# Antibody Fv designs against a DUF3887 domain-containing protein

The target is a DUF3887 domain-containing protein from Actinomycetes: MPAHGPLGSVREALRKLRDAEETLRDAVDVARTAGHTWQEIGDLLGTSRQAAFQRFGRPVDPTTGVSMTDLKPPDALDRARELVAELVGCQWQEVRRDFDDRMRAAVGEHELQLAWAQVAGSVGRYEGMGEPYARSTGDHTVVRMPLAFEAGERTVQVTYREDGQVAGLWIRPPEE

Starting Fv (each chain numbered sequentially; H: marks heavy-chain residues, L: light-chain residues, and target residues have no prefix): VH: EVQLVESGGGLIQPGGSLRLSCAASGFILSLFRMSWVRQAPGKGLEWVSVIDYDGNTYYADSVKGRFTISRDNSKNTLYLQMSSLRAEDTAVYYCARARTNYLLYWGQGTMVTVSS VL: DIQMTQSPFTLSASVGDRVTITCRASQSISNYLNWYQQKPGKAPKLLIYAASKLQSGVPSRFSGSESGTDFTLTISSLQPEDFATYYCQQSYNNIYTFGQGTKVEIK

Modelled complex:
């Protein structure tokens, strides 16, 4: 049956991976609460201090102390998820809806169509959207949305101003 | 292009049950918040229910416990299962696609009449 | 729960008039306030989102503003196609709540 074939096995493996990642994230949070440094956690993971923080760090800007729960706009993750859903659906006017003036001038519907066509030509059909994550950088919020395709992955990065306008939009290879 | 088409309305007696459908095209329904909004004849708009892209559901107090919002992603269709229907549930029922904070795309509505 | 109190319920006006419709939220809702236009037999149409931002294709004679929990829709010079019912709607608490509506009628 199609539900129990090779694709079903892939789905189950992805679910298990997500569950394991959540467990690891919780364990890292416990270690941080106990006073262990990002350097110590990075050493355990076989990564740099910076990579460990980027993967597991609370979404807090180290310069300002602003946490992910204090995102501006507070619905930045939901906004980005919907913007990316519109991008996947080729709804170019909706993607541009909240662009700031510079973005609106620089990136029209034609540019979005071309950029998306290049992604589809490189990695094929869209197959799924992962969990977004974000961090504050000064007065901006950067949201990253992992996307799965037939032949690869891409990360859409959306940069928000505090008032919810889009200051940047990038389609990048998987992080790091 | 985005389209939403409601169906399943009709005349039903009080206490009856009815399931409304909203067929979506031009977008992947499960990636958006989807809402039901109703309007009694000659009255204003009343929000009924919403389902989030992660499957969480919310209901107006007036329908809580009697109505269930759901979706079938393989059919790209939103549903509203209505039970224990009352005369005050008489309304045109609209399906709408949200963009986080507002309802941007609306269907044409389907009429539900609850009358003895 | 958040209540939206819209006024007036009915408004008579002539073509060319400046029309003002008010919505008051029962608590702070930031700028999570939207305005819709509805003509008889039609679904509502979004006019203003985020309290003051115009939806694409909406004429510039429509504007929205906010002061605390008071929100205002203004039509600077009423046109024949603007005779309709207008609704405010909040979305601050993960649901949608509509005002009672304002019917704008020809005088």
């Amino acid at each position: 049956m199609p539900a129990h074939g090779p694709l079903g096995s892939v789905r189950e493996a992805l679910r298990k991976l997500r569950d394991a990642e959540e467990t690891l994230r919780d364990a890292v949070d416990v270690a941080r609460t106990a006073g262990h440094t990002w350097q110590e956690i990075g050493d355990l993971l076989g990564t740099s201090r910076q990579a460990a923080f980027q993967r597991f760090g609370r979404p807090v800007d180290p310069t300002t102390g602003v946490s992910m729960t204090d995102l501006k706009p507070p619905d930045a993750l939901d906004r980005a998820r919907e913007l990316v859903a519109e991008l996947v659906g080729c709804q170019w006017q909706e993607v541009r809806r909240d662009f700031d003036d510079r973005m609106r001038a620089a990136v029209g519907e034609h540019e979005l169509q071309l950029a998306w066509a290049q992604v589809a030509g490189s990695v094929g059909r869209y197959e799924g959207m992962g969990e977004p994550y974000a961090r504050s950088t000064g007065d901006h919020t950067v949201v990253r949305m992992p996307l799965a395709f037939e032949a690869g992955e891409r990360t859409v990065q959306v940069t928000y101003r505090e008032d919810g306008q889009v200051a940047g939009l990038w389609i990048r290879p998987p992080e790091e | 292009e985005v389209q939403l088409v409601e169906s399943g309305g009709g005349l039903i007696q009080p206490g009856g049950s009815l399931r409304l459908s909203c067929a979506a095209s031009g977008f992947i329904l499960s990636l958006f918040r989807m809402s039901w909004v109703r309007q009694a004849p000659g009255k204003g708009l009343e929000w009924v229910s919403v389902i989030d892209y992660d499957g969480n559901t919310y209901y107006a107090d007036s329908v809580k416990g009697r109505f269930t919002i759901s979706r079938d992603n393989s059919k790209n269709t939103l549903y509203l299962q209505m039970s224990s229907l009352r005369a005050e549930d008489t309304a045109v029922y609209y399906c709408a696609r949200a963009r986080t904070n507002y309802l941007l795309y609306w269907g044409q509505g389907t009429m539900v009449t609850v009358s003895s | 729960d958040i209540q939206m109190t819209q006024s007036p319920f009915t408004l008579s006006a002539s073509v060319g008039d400046r029309v003002t419709i008010t919505c008051r939220a029962s608590q702070s809702i930031s700028n999570y306030l939207n305005w819709y236009q509805q003509k008889p037999g039609k679904a509502p149409k979004l006019l203003i989102y985020a309290a003051s931002k115009l939806q694409s294709g909406v004429p510039s004679r429509f504007s929205g503003s906010e002061s605390g929990t008071d929100f205002t829709l203004t039509i600077s010079s009423l046109q024949p196609e603007d005779f309709a019912t207008y609704y405010c709607q909040q979305s601050y608490n993960n649901i949608y709540t509509f005002g009672q509506g304002t019917k704008v009628e020809i005088k």

Every structure and binding outcome described here comes from computational prediction rather than measurement.

## Design 1: H:R99->F

With H:R99->F, predicted affinity falls far below that of the starting design. In CDR-H3, H:R99 forms salt bridges with target E86 and D98, hydrogen-bonds to the E94 backbone and packs against E86 and R97, despite the latter's like charge. Phenylalanine offers neither charge nor a side-chain hydrogen-bond donor to this acidic patch, which may be why no reliable binding pose emerges.

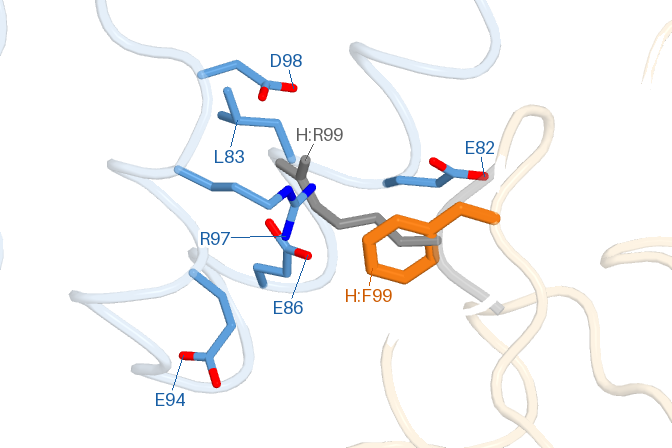
H:R99->F near target E86, E94, R97 and D98, with the old side chain gray, the new one orange and target residues blue. Each close-up shows one of several predicted models, with close polar atoms joined by dashes; the description keeps to bonds found in a majority of the models.

## Design 2: H:R97->L

The binder with H:R97->L is predicted to underperform the best design so far by a wide margin. H:R97, at the base of CDR-H3, makes a salt bridge with target E86 and a hydrogen bond to Q91. Leucine's nonpolar side chain can supply neither, and the model cannot place the binder with confidence.

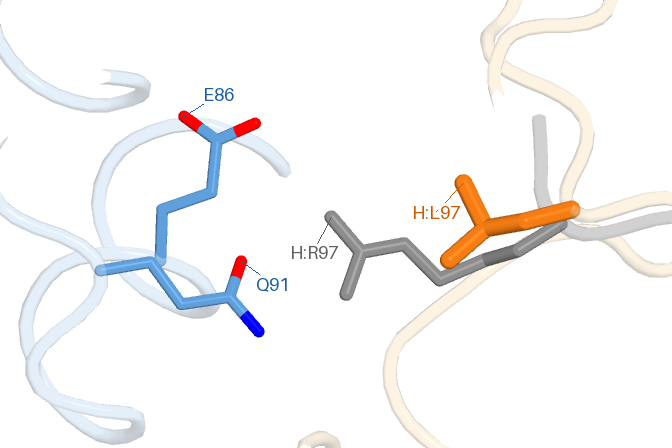
H:R97->L with target E86 and Q91.

## Design 3: L:Y32->E

L:Y32->E likely makes a looser binder in the model than the best design so far. The CDR-L1 tyrosine rests against target D75 and hydrogen-bonds to it, whereas the variant has no dependable pose. Glutamate removes the phenol group and would bring a negative charge toward an aspartate, both plausible costs.

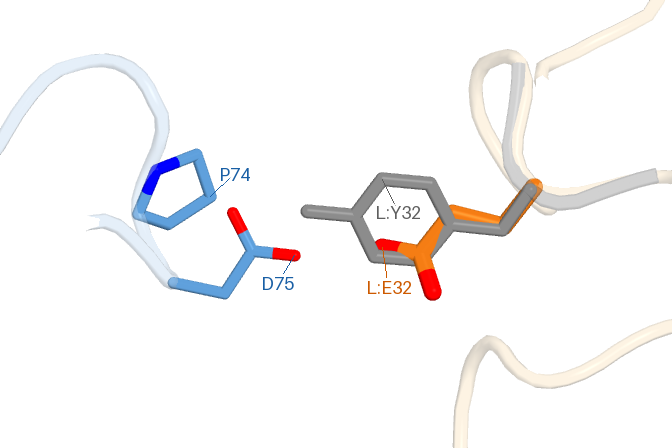
L:Y32->E laid onto the earlier design's pose, with target P74 and D75.

## Design 4: H:Y53->H

H:Y53->H seems to leave predicted affinity about intact. In CDR-H2, tyrosine packs against target D78 and R81 and hydrogen-bonds to D78. Histidine gives up D78 but keeps the R81 packing and adds a hydrogen bond there, apparently an even trade. The starting design remains the best design so far.

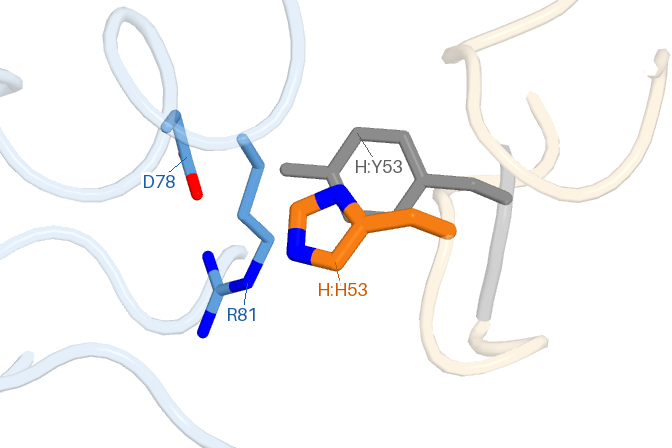
H:Y53->H with target D78 and R81.

## Design 5: H:R97->P

With H:R97->P, computed affinity drops sharply. Like leucine, proline cannot reproduce the salt bridge to target E86 or the hydrogen bond to Q91, and the pose is again uncertain. Proline may also strain the loop, but the missing arginine chemistry is what these replacements have in common.

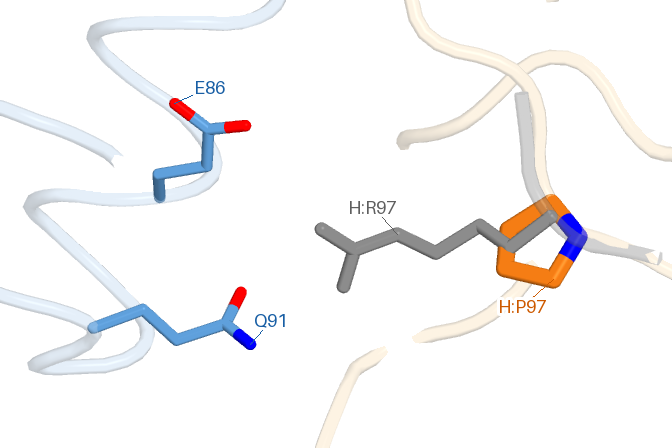
H:R97->P laid onto the earlier design's pose, with target E86 and Q91.

## Design 6: H:N101->P

The binder with H:N101->P is predicted to outbind the best design so far. This CDR-H3 position exchanges a hydrogen bond to target D75 for packing against R79. H:T100 now also packs against R79, and H:F32 against E82 in the same helix. Proline restricts backbone motion, so it may hold the loop in a shape that fits this helix more closely. The replacement is carried forward.

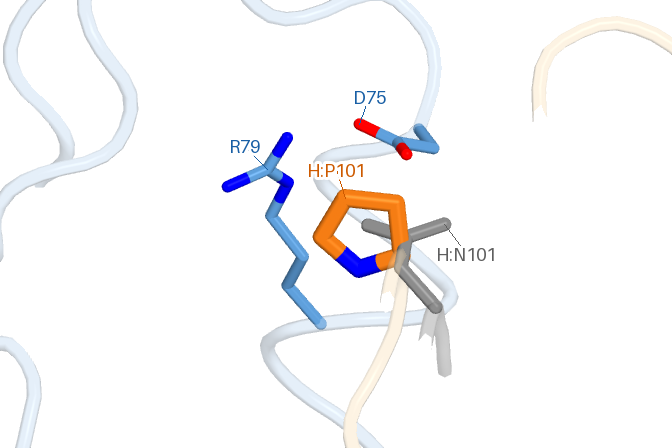
H:N101->P with target D75 and R79.

## Design 7: H:R99->F

H:R99->F, now alongside H:P101, likely makes a much looser binder in the model than the best design so far. Arginine still links target E86, D98 and the E94 backbone, and phenylalanine again yields no trustworthy pose. The added packing near R79 evidently cannot make up for those polar interactions.

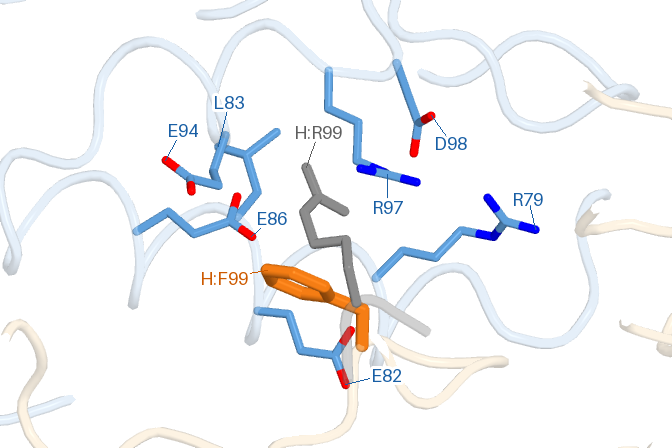
H:R99->F with target residues including E82, E86, E94, R97 and D98.

## Design 8: H:T100->N

H:T100->N seems to diminish predicted affinity greatly. This CDR-H3 threonine packs against target D75 and R79 and hydrogen-bonds to E82 through both backbone and side chain. Asparagine keeps the backbone bond and finds a hydrogen bond to D75, but loses the packing and the side-chain bond to E82. The site appears to suit threonine's compact pairing of a hydroxyl with a methyl group.

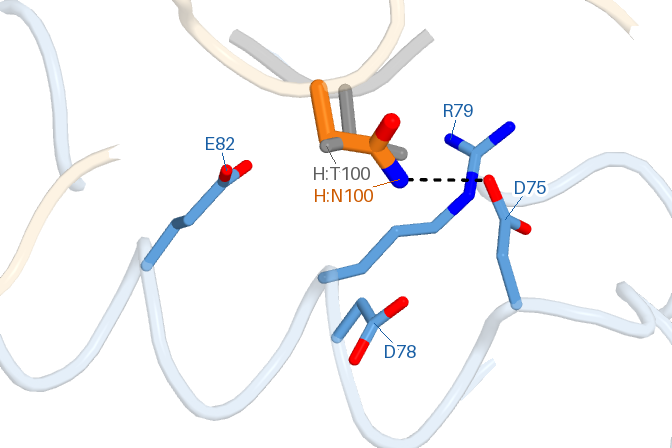
H:T100->N with target D75, D78, R79 and E82.

## Design 9: H:R99->N

With H:R99->N, affinity is expected to decrease. Asparagine hydrogen-bonds to target E86 but makes no salt bridge, probably being too short to reach D98 or the E94 backbone. H:Y53 gains packing against E82, while L:Q55 loses its hydrogen bond to target R97 and H:R97 comes close to that same positive residue. Polarity alone does not appear to replace arginine.

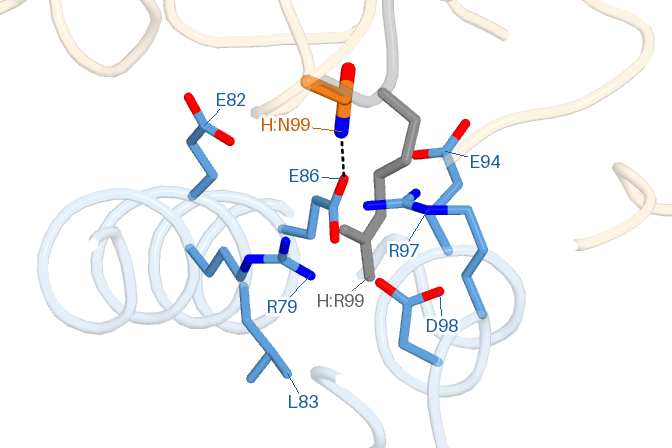
H:R99->N with target residues including E86, E94, R97 and D98.

## Design 10: H:R99->S

The binder with H:R99->S is predicted to underperform the best design so far. Serine only grazes target E82 and R97, leaving arginine's salt bridges and its bond to the E94 backbone unreplaced. L:Y32 picks up packing against P74, apparently too little to offset the loss.

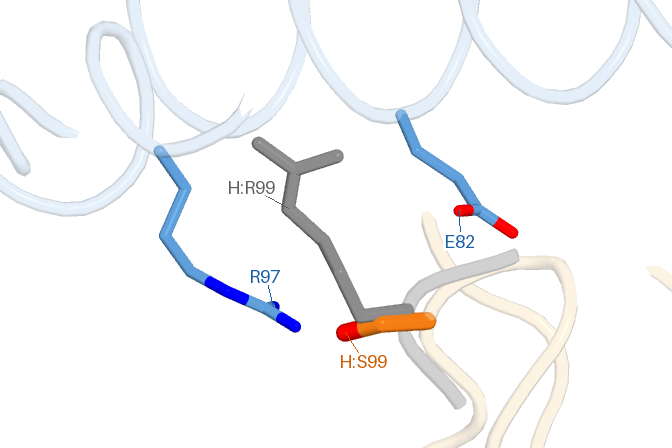
H:R99->S with target E82 and R97, the old binder laid onto the new pose.

## Design 11: L:Y32->H

L:Y32->H likely yields a looser modelled binder than the best design so far. Histidine packs against target P74 but loses tyrosine's packing and hydrogen bond with D75. Taken with the glutamate replacement, this suggests that the loop aspartate is best served by tyrosine's long ring and terminal hydroxyl.

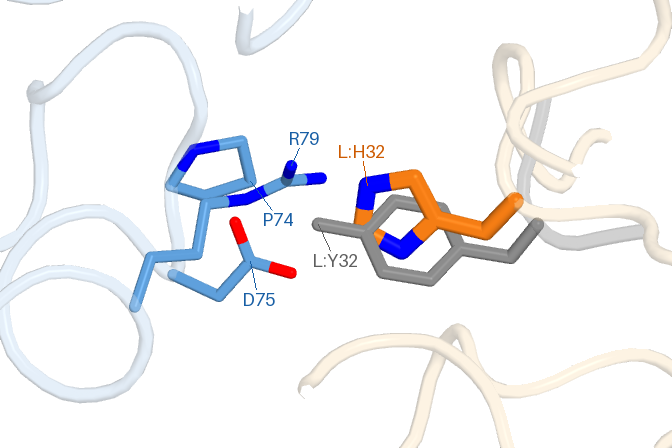
L:Y32->H with target P74, D75 and R79.

## Design 12: H:Y53->M

H:Y53->M seems to enhance predicted affinity. Methionine forgoes the hydrogen bond to target D78 but packs against D78, R81 and now E82. Neighboring H:D54 gains a salt bridge with R81, and L:N31 a hydrogen bond to the D163 backbone. A flexible chain may lie along the carbon portions of these charged helix residues better than either ring does. The replacement joins H:P101 in the best design so far.

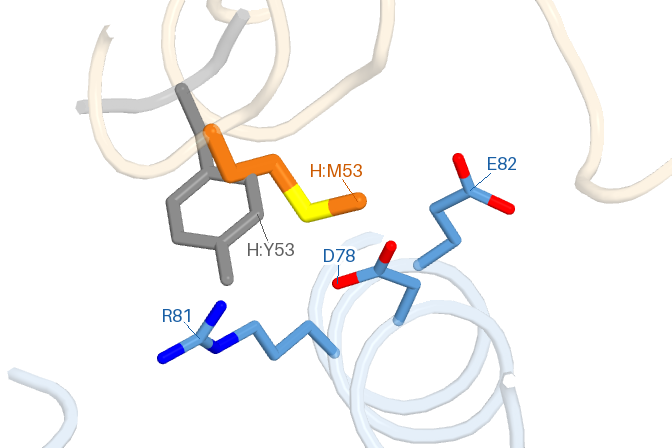
H:Y53->M with target D78, R81 and E82.

## Design 13: H:R99->Y

With H:R99->Y, affinity is expected to fall steeply. Tyrosine preserves the packing against target E86 and R97 and hydrogen-bonds to E86, but the salt bridges and the bond to the E94 backbone disappear. H:T100 also loses its packing against R79. Both aromatics fare worse here than the small polar residues, suggesting that a rigid, bulky ring adds a cost beyond the lost charge.

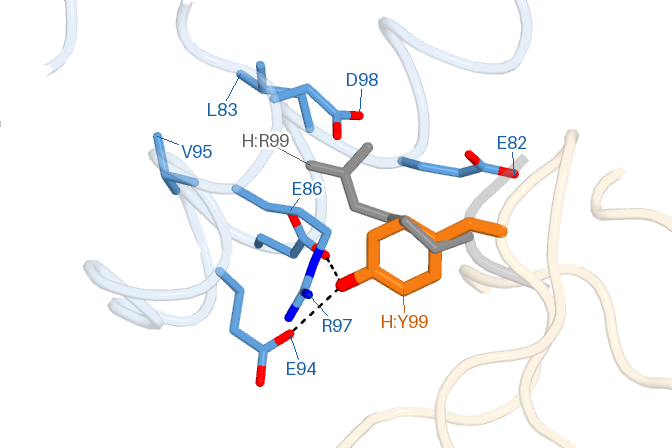
H:R99->Y with target residues including L83, E86, E94, R97 and D98.

## Design 14: H:A98->Y

The binder with H:A98->Y is predicted to underperform the best design so far. This position lies between the arginines of CDR-H3, and alanine and tyrosine alike make only glancing contact with target E82. The contacts do not explain the decline.

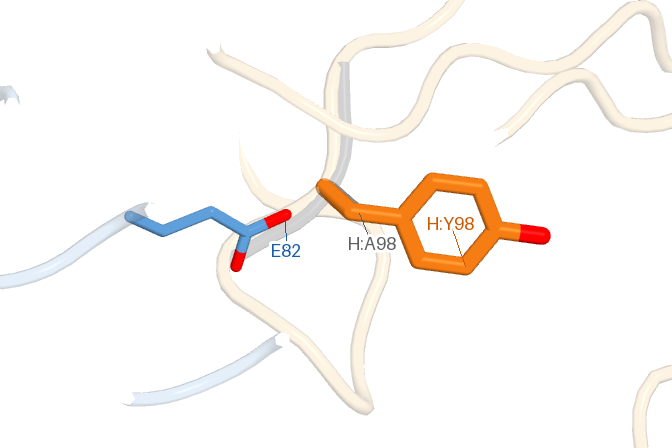
H:A98->Y with target E82, the old binder laid onto the new pose.

## Design 15: H:A98->F

H:A98->F likely makes a tighter binder in the model than the best design so far. Phenylalanine also just brushes target E82, so its effect is probably indirect. The H:R33 backbone gains a hydrogen bond to E82, while H:R99 gives up its packing and salt bridge with E86 and packs against L83. The ring may reseat the surrounding loops, though the contacts leave open why tyrosine, differing only by a hydroxyl, goes the other way. The replacement is carried forward.

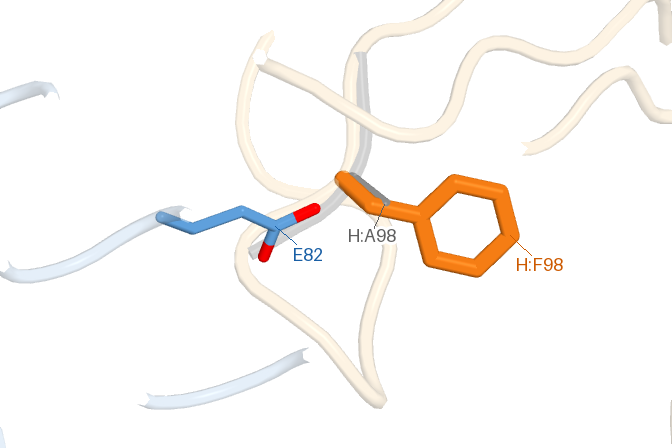
H:A98->F with target E82, the old binder laid onto the new pose.

## Design 16: H:F32->I

H:F32->I seems to diminish computed affinity severely. In CDR-H1, phenylalanine covers target E82, A85 and E86, whereas isoleucine reaches only E82. The H:R33 backbone bond to E82 is lost, and H:R99 moves from L83 back to its packing and salt bridge with E86. Neither that bridge nor a new hydrogen bond from the H:G26 backbone to Q91 compensates, suggesting that this helix face needs the broad, flat ring.

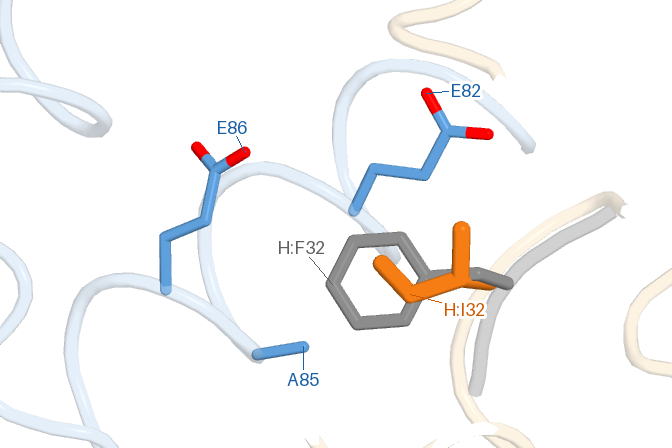
H:F32->I with target E82, A85 and E86.

## Design 17: H:R97->S

With H:R97->S, affinity is expected to decrease greatly. Arginine's salt bridge with target E86 vanishes, serine holds no stable contact, and the binder shifts on the target. H:L31 comes away from A85 and M129, and H:F32 from A85. H:R99 gains a salt bridge with E82, but H:D52 and H:D54 end up near the like-charged D78. Together with the leucine and proline results, this suggests that H:R97 anchors the whole pose.

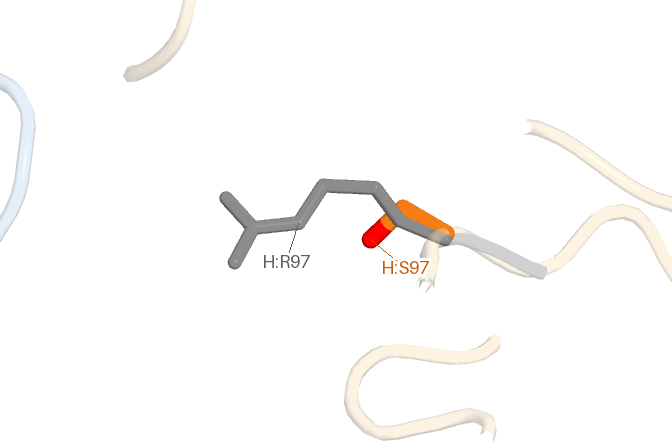
H:R97->S with the old binder laid onto the new pose and no target residue drawn.

## The best design

Design 15, combining H:N101->P, H:Y53->M and H:A98->F, is the best overall. It is predicted to bind far better than the starting design, with a confidently modelled interface.

Its sequence: VH: EVQLVESGGGLIQPGGSLRLSCAASGFILSLFRMSWVRQAPGKGLEWVSVIDMDGNTYYADSVKGRFTISRDNSKNTLYLQMSSLRAEDTAVYYCARFRTPYLLYWGQGTMVTVSS VL: DIQMTQSPFTLSASVGDRVTITCRASQSISNYLNWYQQKPGKAPKLLIYAASKLQSGVPSRFSGSESGTDFTLTISSLQPEDFATYYCQQSYNNIYTFGQGTKVEIK

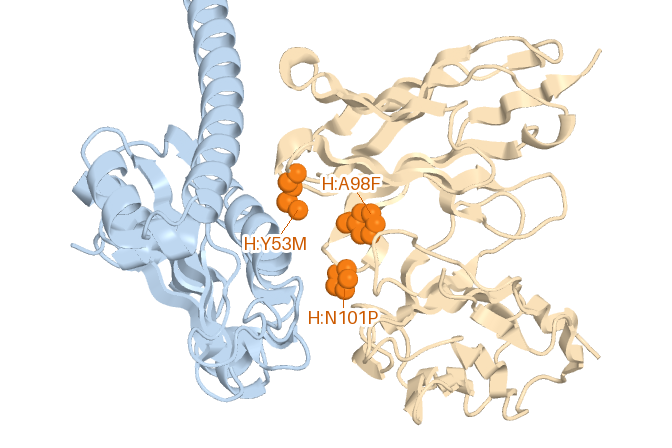
The whole final complex, with the target pale blue, the binder pale orange and side chains that differ from the start shown as orange spheres.

## What the target wants from a binder

The predictions favor long, positive side chains facing the target's acidic residues: H:R97 paired with E86, and H:R99 reaching D98 and the E94 backbone. The bridge from H:R99 to E86 appears dispensable. Every neutral replacement tried at either arginine lowers predicted affinity, and aromatics at H:99 are especially costly.

Along the helix from D78 to E86, the predictions favor close packing: a broad ring at H:F32, flexible methionine at H:53 and proline at H:101. The last two each give up a hydrogen bond and still improve modelled binding. Hydroxyl groups are favored at H:T100, facing E82, and L:Y32, facing D75. At H:98, phenylalanine is preferred, probably for an indirect effect on its neighbors.

Beyond keeping the arginines, the predictions argue against isoleucine at H:32, asparagine at H:100, tyrosine at H:98, and glutamate or histidine at L:32.